Reading mutations in a minibinder against an Hsp90 activator-like protein

The surface this binder covers is a patchwork of helices, strands and loops, with aromatic side chains lying among polar and acidic ones. It belongs to the Activator of Hsp90 ATPase-like protein from Chitinophaga, and the sequence here may be just one domain.

Target: MRNSTYSIDIKASKHIVWDVLWDEDSYPEWTTVFSQNNHIETNSWEKGSKILFVNGNNDGMVAEIVDIRKENSISFRHLGEVMNGVEDYTTDIAKKVAGSLEAYTLEEFHGITTLTVSIDFDPEYKDYFDKTWPQALQKVKEISEL

Starting minibinder, 84 residues: MVTREEVVEAGRNFLKALAAGLQPPFFNQERNEKAFEKFYNFLKENKEEAKEVYGSEEIEKLFDLEDPKEKYYLARKIVDKVLQ

The predicted pose of the binder on its target:
């Protein structure tokens, strides 16, 4: 596993950027470069809570919220995959992604929020992430600045 | 002519391509569909070798299914079983 970071400056408050990232209306919009009709399922936005990131077929990933400071940062540890709405921790893919970290930080200074995303990944996929993450973050910026 | 090892490796490469689509932040449908199509075509072109590696009943069921989503999930299951 390697780690990469991607950052973007957004002319909006961290409150606005935080809502754009996680709101059910904007979440599927900024994530379209990755998949379609994406949504989040969780009982609680708290440290230790289980959270599912799934597309329109209910395929995706199950993770744990390992740290959250509302409007400032959130970190996820991936646990396994979700296939047709069912969590599976035993597949080869689930085992490969287990333990990888995904973290978001927001820092605001004079009306500009810097959003930084830190991603653990298999080095083979560096070119894919270097292309897709900036597109996703640009979309977060566009939505946030409307 | 493909070897047993090449058939096993095709399945491994299918799952590896899916892992790229499932890496944070999320599942990539387009990448996933392309990976499955490539693997499915490999199995069609090498039916007898595929049956020997993944099982005759499993491969026949995979080809007989009508729903692409059901084909995908079955392909995932049969490859995972072999790689365990």
């Amino acid at each position: 596993m390697r780690n990469s970071t991607y950052s973007i400056d957004i002319k909006a408050s961290k409150h606005i950027v935080w809502d754009v990232l996680w709101d059910e209306d904007s979440y599927p919009e900024w994530t379209t470069v990755f998949s379609q009709n994406n949504h989040i399922e969780t009982n609680s936005w708290e440290k230790g809570s289980k959270i599912l990131f799934v597309n329109g077929n209910n395929d995706g990933m199950v993770a744990e919220i390992v740290d959250i400071r509302k409007e400032n940062s959130i970190s996820f540890r991936h646990l396994g995959e979700v296939m047709n709405g069912v969590e599976d921790y035993t597949t080869d893919i689930a085992k490969k992604v287990a333990g990888s970290l995904e973290a978001y930080t927001l820092e605001e200074f004079h009306g500009i929020t810097t959003l930084t995303v830190s991603i653990d990944f298999d080095p083979e996929y560096k070119d894919y992430f270097d292309k897709t993450w900036p597109q996703a973050l640009q979309k977060v910026k566009e939505i946030s600045e409307l | 002519m493909v070897t047993r090892e090449e058939v096993v490796e095709a399945g491994r490469n299918f799952l590896k391509a899916l892992a790229a689509g499932l890496q944070p932040p999320f599942f990539n449908q387009e990448r996933n569909e392309k990976a499955f199509e490539k693997f499915y075509n490999f199995l069609k072109e090498n039916k007898e070798e595929a049956k020997e590696v993944y099982g005759s009943e499993e491969i026949e069921k995979l080809f007989d299914l009508e729903d692409p989503k059901e084909k995908y999930y079955l392909a995932r299951k049969i490859v995972d079983k072999v790689l365990q």

Structures and outcomes alike are computed, not measured: every effect comes from how a model rates a predicted interface. Each design mutates the binder and is compared with the baseline, the best design so far. We begin with the starting sequence in that role.

What happens with D80L? In the binder's fifth helix, D80 rests against target T91 and hydrogen bonds to the backbone of D92.

Prediction: Computed binding drops sharply, and the model cannot place the binder reliably. Leucine's side chain cannot hydrogen bond, so it may be a poor match for this exposed backbone.

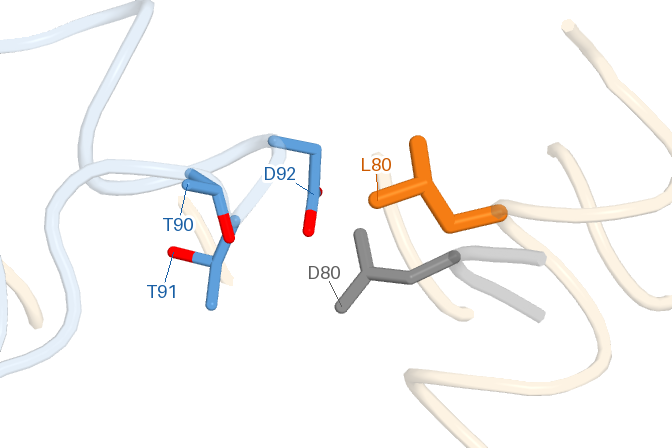
D80L near target T90, T91 and D92, with the old side chain gray, the new one orange and target residues blue. Throughout, dashed lines are the polar contacts of just the one model drawn; a bond that most other predictions lack is treated as absent in the text.

How about R76K, one turn earlier? R76 forms a salt bridge with target E81 and lies against M83.

Prediction: This design underperforms in silico, with no dependable binding geometry. Lysine keeps the charge but has a shorter reach, which may matter in this particular background.

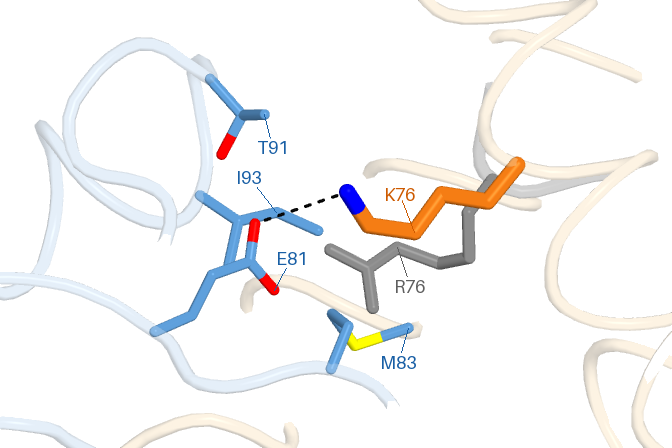
R76K near target E81, M83, T91 and I93.

What does Q29F do? Q29, in helix 2, only grazes target F34, S35, Q36, N55 and N57.

Prediction: Predicted binding is weaker, and the binder's placement becomes uncertain. Those neighbors are mostly polar and may have little to offer a bulky aromatic ring.

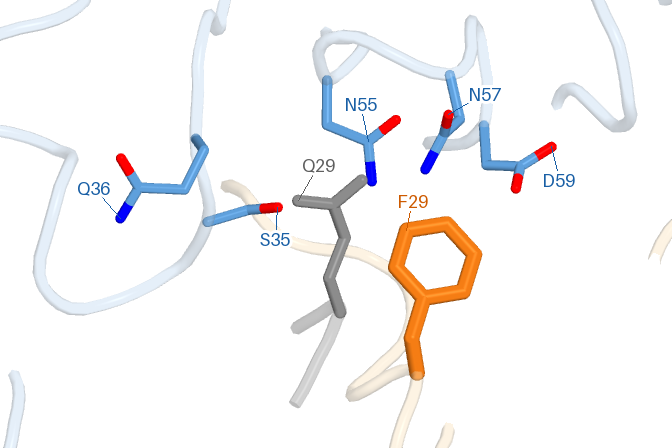
Q29F near target S35, Q36, N55 and N57.

And N28V? In the loop between the binder's first two helices, N28 leans on target F34 and hydrogen bonds to its backbone and to Y128.

Prediction: Computed binding goes down, leaving no trustworthy arrangement. Valine has no amide to make those bonds, a plausible cause.

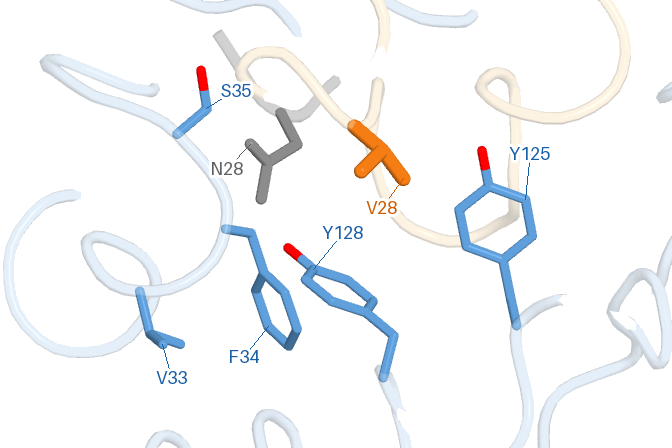
N28V near target F34, S35 and Y128.

What if L15M, L22Q, P25V and K69E come together? In helix 1, L15 brushes target D92 and I93, while L22 has no consistent partner. Loop residue P25 sits against target F34 and W133, and K69 in helix 5 hydrogen bonds to target N84.

Prediction: The design underperforms badly in silico and finds no settled position. Losing the rigid proline or reversing a charge could each hurt, but their effects cannot be separated.

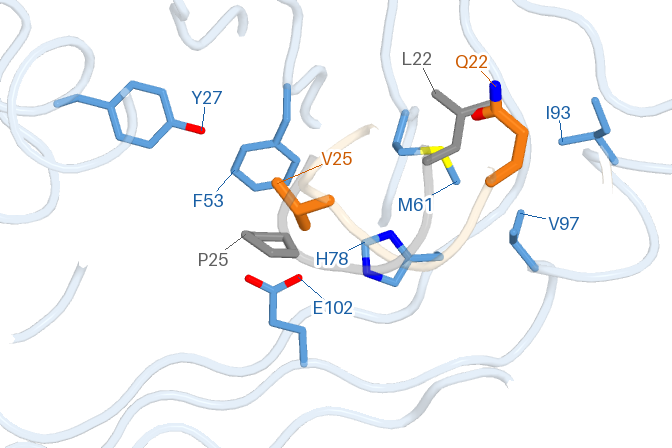
L22Q and P25V near target Y27, F53, M61, H78, V97 and E102.

How do K16G, L18Q, N28T and R31T fare as a set? In helix 1, the K16 backbone hydrogen bonds to target Y125, and L18 contacts I93. N28 bonds to target F34 and Y128, and R31 in helix 2 skims Y125 and Y128.

Prediction: Predicted binding weakens, and the model is unsure where the binder goes. Glycine may loosen the helix and glutamine may suit I93 poorly, though no single mutation can be blamed.

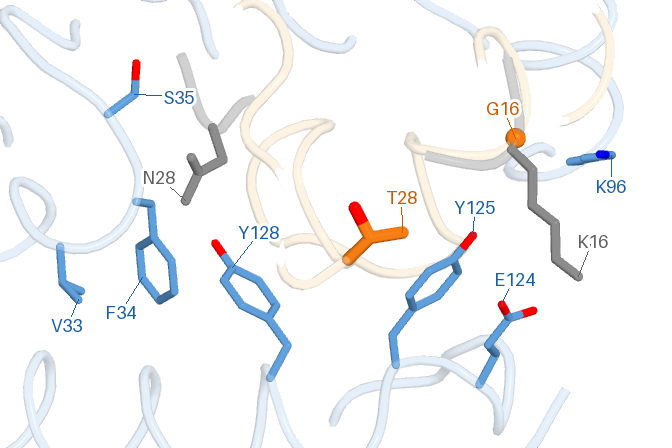
N28T and K16G, laid onto the earlier design's pose, near target F34, E124, Y125 and Y128.

What follows from A17I, F27V, R76L and D80G? A17 in helix 1 hardly reaches target Y125. Loop residue F27 covers target N55, D59 and G60, with its backbone bonded to S35. R76 pairs with target E81, and D80 contacts T91 and D92.

Prediction: Computed binding falls steeply, with no credible docking. The set removes a ring and two charged side chains from the interface, so several losses may add up.

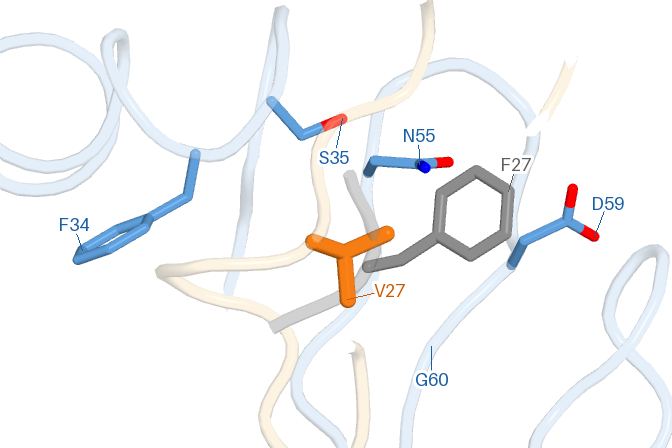
F27V near target S35, N55, D59 and G60.

What about R31I alone? R31 makes only glancing contact with target Y125 and Y128.

Prediction: The design outperforms the baseline in silico by a wide margin. I31 packs against both tyrosines, whose rings probably suit a compact hydrophobic side chain better than a flexible, charged one. Elsewhere, binder L15 meets target I93, A19 meets K96, and Q23 bonds to the D122 backbone, while binder K16, F27 and D80 lose hydrogen bonds. R31I is carried into the new baseline.

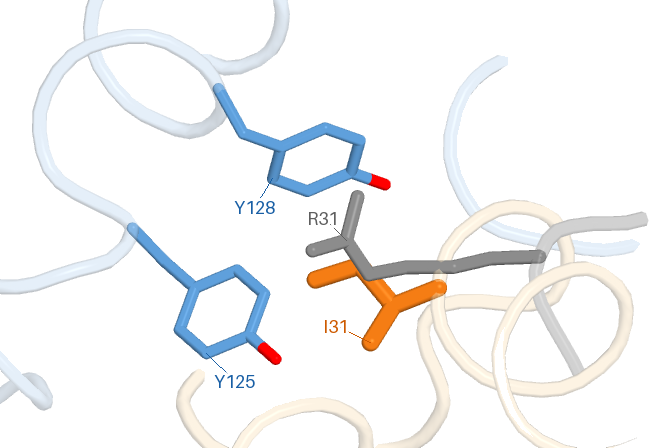
R31I near target Y125 and Y128.

Where do Q23F, P24I, N28D and R76I take us? In the loop, Q23 touches target M1, F121 and D122. P24 lies against target H78, E102 and I119, its backbone bonded to W133. N28 now bonds to target Y128 and contacts F129, while R76 pairs with E81.

Prediction: Predicted binding is much weaker. F23 keeps only target F121, I24 just brushes F34 and W133, and I76 keeps M83 without the salt bridge. D28 still bonds to target Y128, but binder P25 loses W133. A less well seated loop and the missing charge pair may share responsibility.

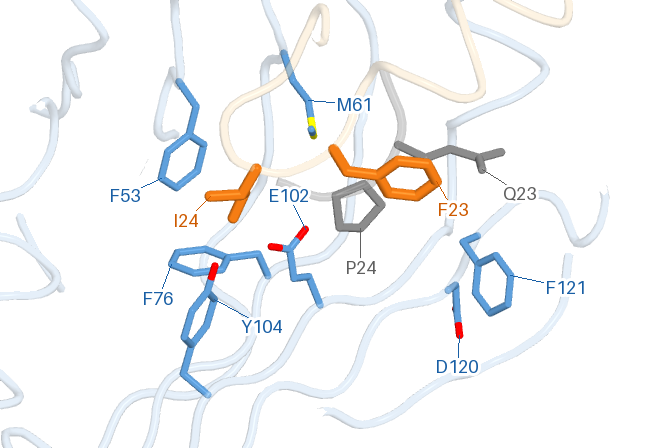
Q23F and P24I near target F53, M61, E102, Y104 and F121.

What happens with N28I? The asparagine lies against target Y128 and F129 and hydrogen bonds to the tyrosine.

Prediction: Computed binding goes down. I28 touches target F34, Y128 and F129, but the hydrogen bond is gone, and binder Q23 loses D122. Together with the valine result, this suggests that hydrophobic contact does not replace a polar bond here.

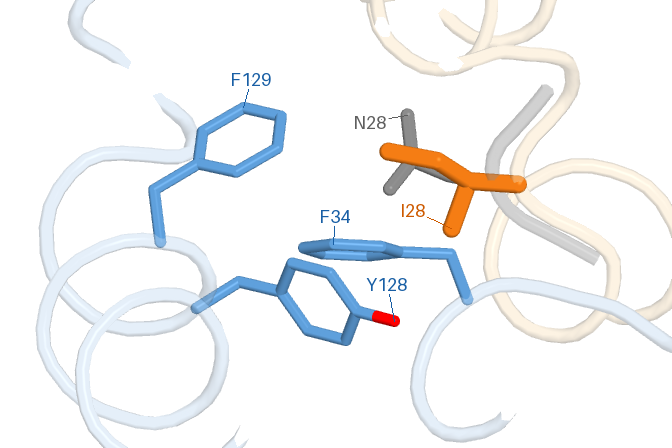
N28I near target F34, Y128 and F129.

How does F26G play out? This loop phenylalanine spreads across target S35, N38, F53, V54, N55 and M61.

Prediction: Predicted binding is stronger. G26 only skims target F53, G60 and M61, while binder F27 gains contact with N55. The contacts alone do not explain the gain; perhaps the ring was crowded, or glycine lets the loop relax. F26G joins R31I in the baseline.

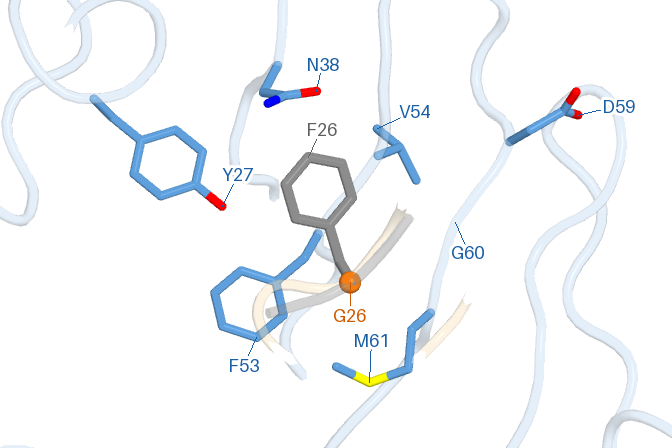
F26G near target N38, F53, V54, G60 and M61.

What do L15Q, L22P, F27A and Y73F do together? L15 contacts target I93, and L22 now nestles among G60, E81, I93 and V97. F27 covers target N55, D59 and G60. In helix 5, Y73 hydrogen bonds to target D59 and lies against M83 and N84.

Prediction: This design greatly underperforms in silico, and no reliable complex emerges. Proline may distort helix 1 and alanine leaves out a ring, but neither is tested alone.

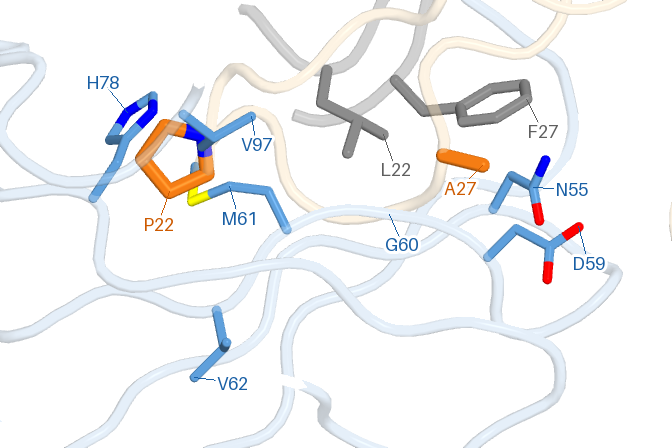
L22P and F27A, laid onto the earlier design's pose, near target N55, D59, G60 and V97.

And Y73N by itself? It replaces the tyrosine that bonds to target D59 and contacts M83 and N84.

Prediction: Computed binding is essentially unchanged, so the baseline keeps Y73. N73 scarcely reaches target M83 and N84, but binder K69 leaves N57 and forms a salt bridge with D59. That new pairing may make up for the lost bond.

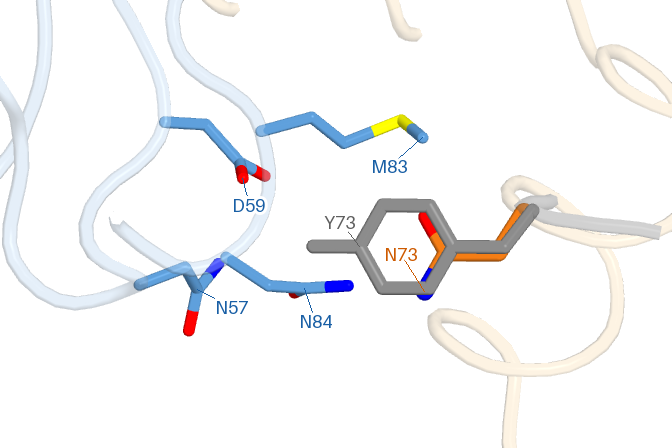
Y73N near target N57, D59, M83 and N84.

What comes of I31P? I31, in helix 2, sits against target Y125 and Y128.

Prediction: Predicted binding is far weaker. P31 still touches both tyrosines, so those contacts do not account for it. Proline lacks a backbone NH and may strain the helix, and binder K16 also loses a salt bridge with target E124.

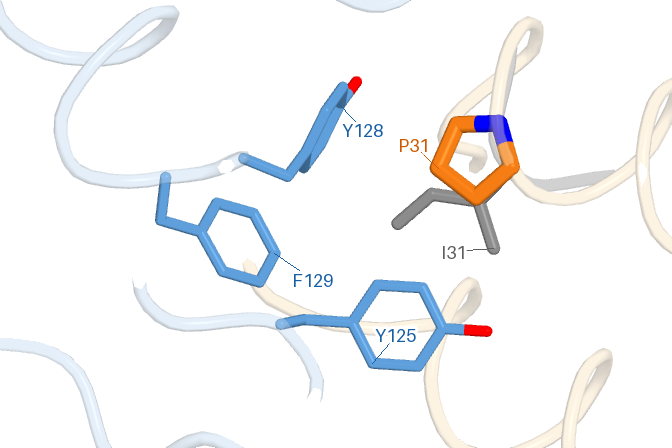
I31P near target Y125, Y128 and F129.

What about P25A? This loop proline rests against target F34 and W133.

Prediction: The design underperforms in silico. A25 keeps both partners and adds target W30 and a backbone bond to E102, yet binder Q23 loses F121 and D122. Proline's rigidity probably helps hold the neighboring loop residues in place.

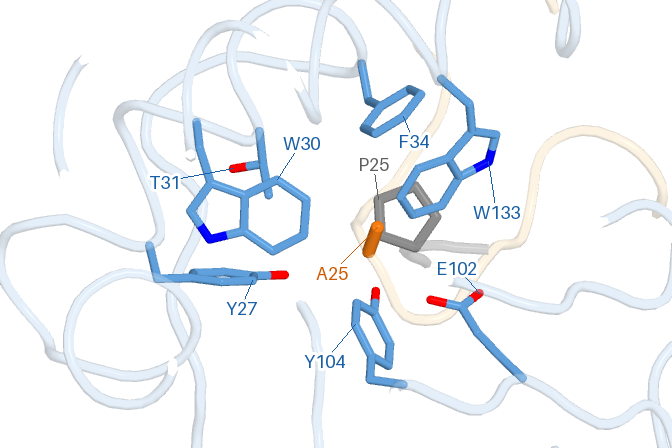
P25A near target W30, F34, E102 and W133.

How do V8I, L15S, R76K and Q84N fare? V8 in helix 1 and Q84 at the binder's C terminus have no lasting target contacts. L15 touches target I93, and R76 pairs with E81 beside M83.

Prediction: Computed binding goes up, and all four mutations are kept. S15 hydrogen bonds to target D92, and binder N84 bonds to target K95 and the T90 backbone. K76 retains target E81 and M83, while I8 makes no steady contact. Binder D80 regains target T91 and its bond to the D92 backbone. The added polar contacts may explain the gain, though no mutation is isolated. R76K underperformed alone earlier, so its effect either depends on context or is outweighed here.

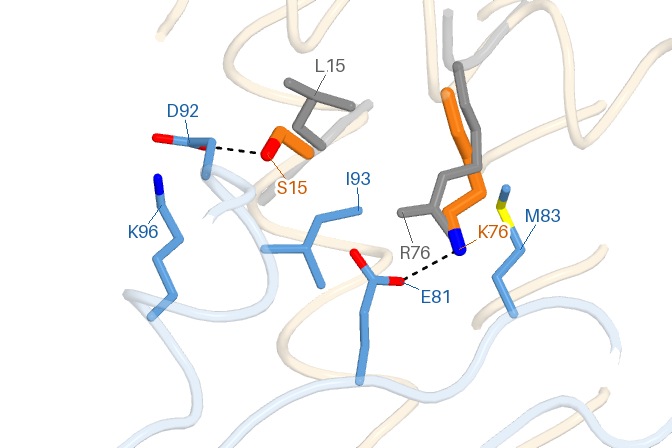
R76K and L15S near target E81, M83, D92, I93 and K96.

This design is the best overall, carrying V8I, L15S, F26G, R31I, R76K and Q84N. Its interface is modelled with confidence, and its predicted binding is much stronger than at the start.

Final minibinder: MVTREEVIEAGRNFSKALAAGLQPPGFNQEINEKAFEKFYNFLKENKEEAKEVYGSEEIEKLFDLEDPKEKYYLAKKIVDKVLN

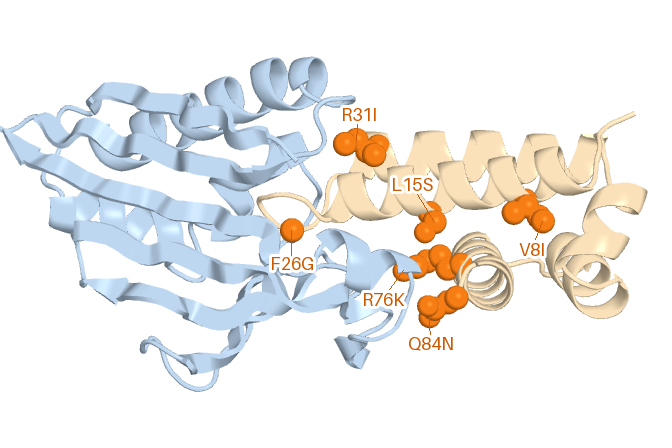
The whole final complex, with the target pale blue, the binder pale orange and side chains that differ from the start as orange spheres.

So what does this target want from a binder? The predictions most clearly favor a compact hydrophobic side chain, isoleucine, at binder position 31 against target Y125 and Y128. In the preceding loop they favor proline at 25 against target F34 and W133, glycine over phenylalanine at 26, and asparagine at 28 to bond with Y128. Binder L22, Q23, P24 and F27 also carry the modelled interface, though they were changed only in groups.

Along helix 5, the predictions favor a positive charge at 76 for target E81 and aspartate at 80 for the D92 backbone, while position 73 accepts tyrosine or asparagine. Small polar residues at binder 15 and 84 appear to suit target D92, T90 and K95, with only shared evidence behind them. The predictions argue against the hydrophobic replacements tried at 28 and 80, phenylalanine at 29, alanine at 25 and proline at 31.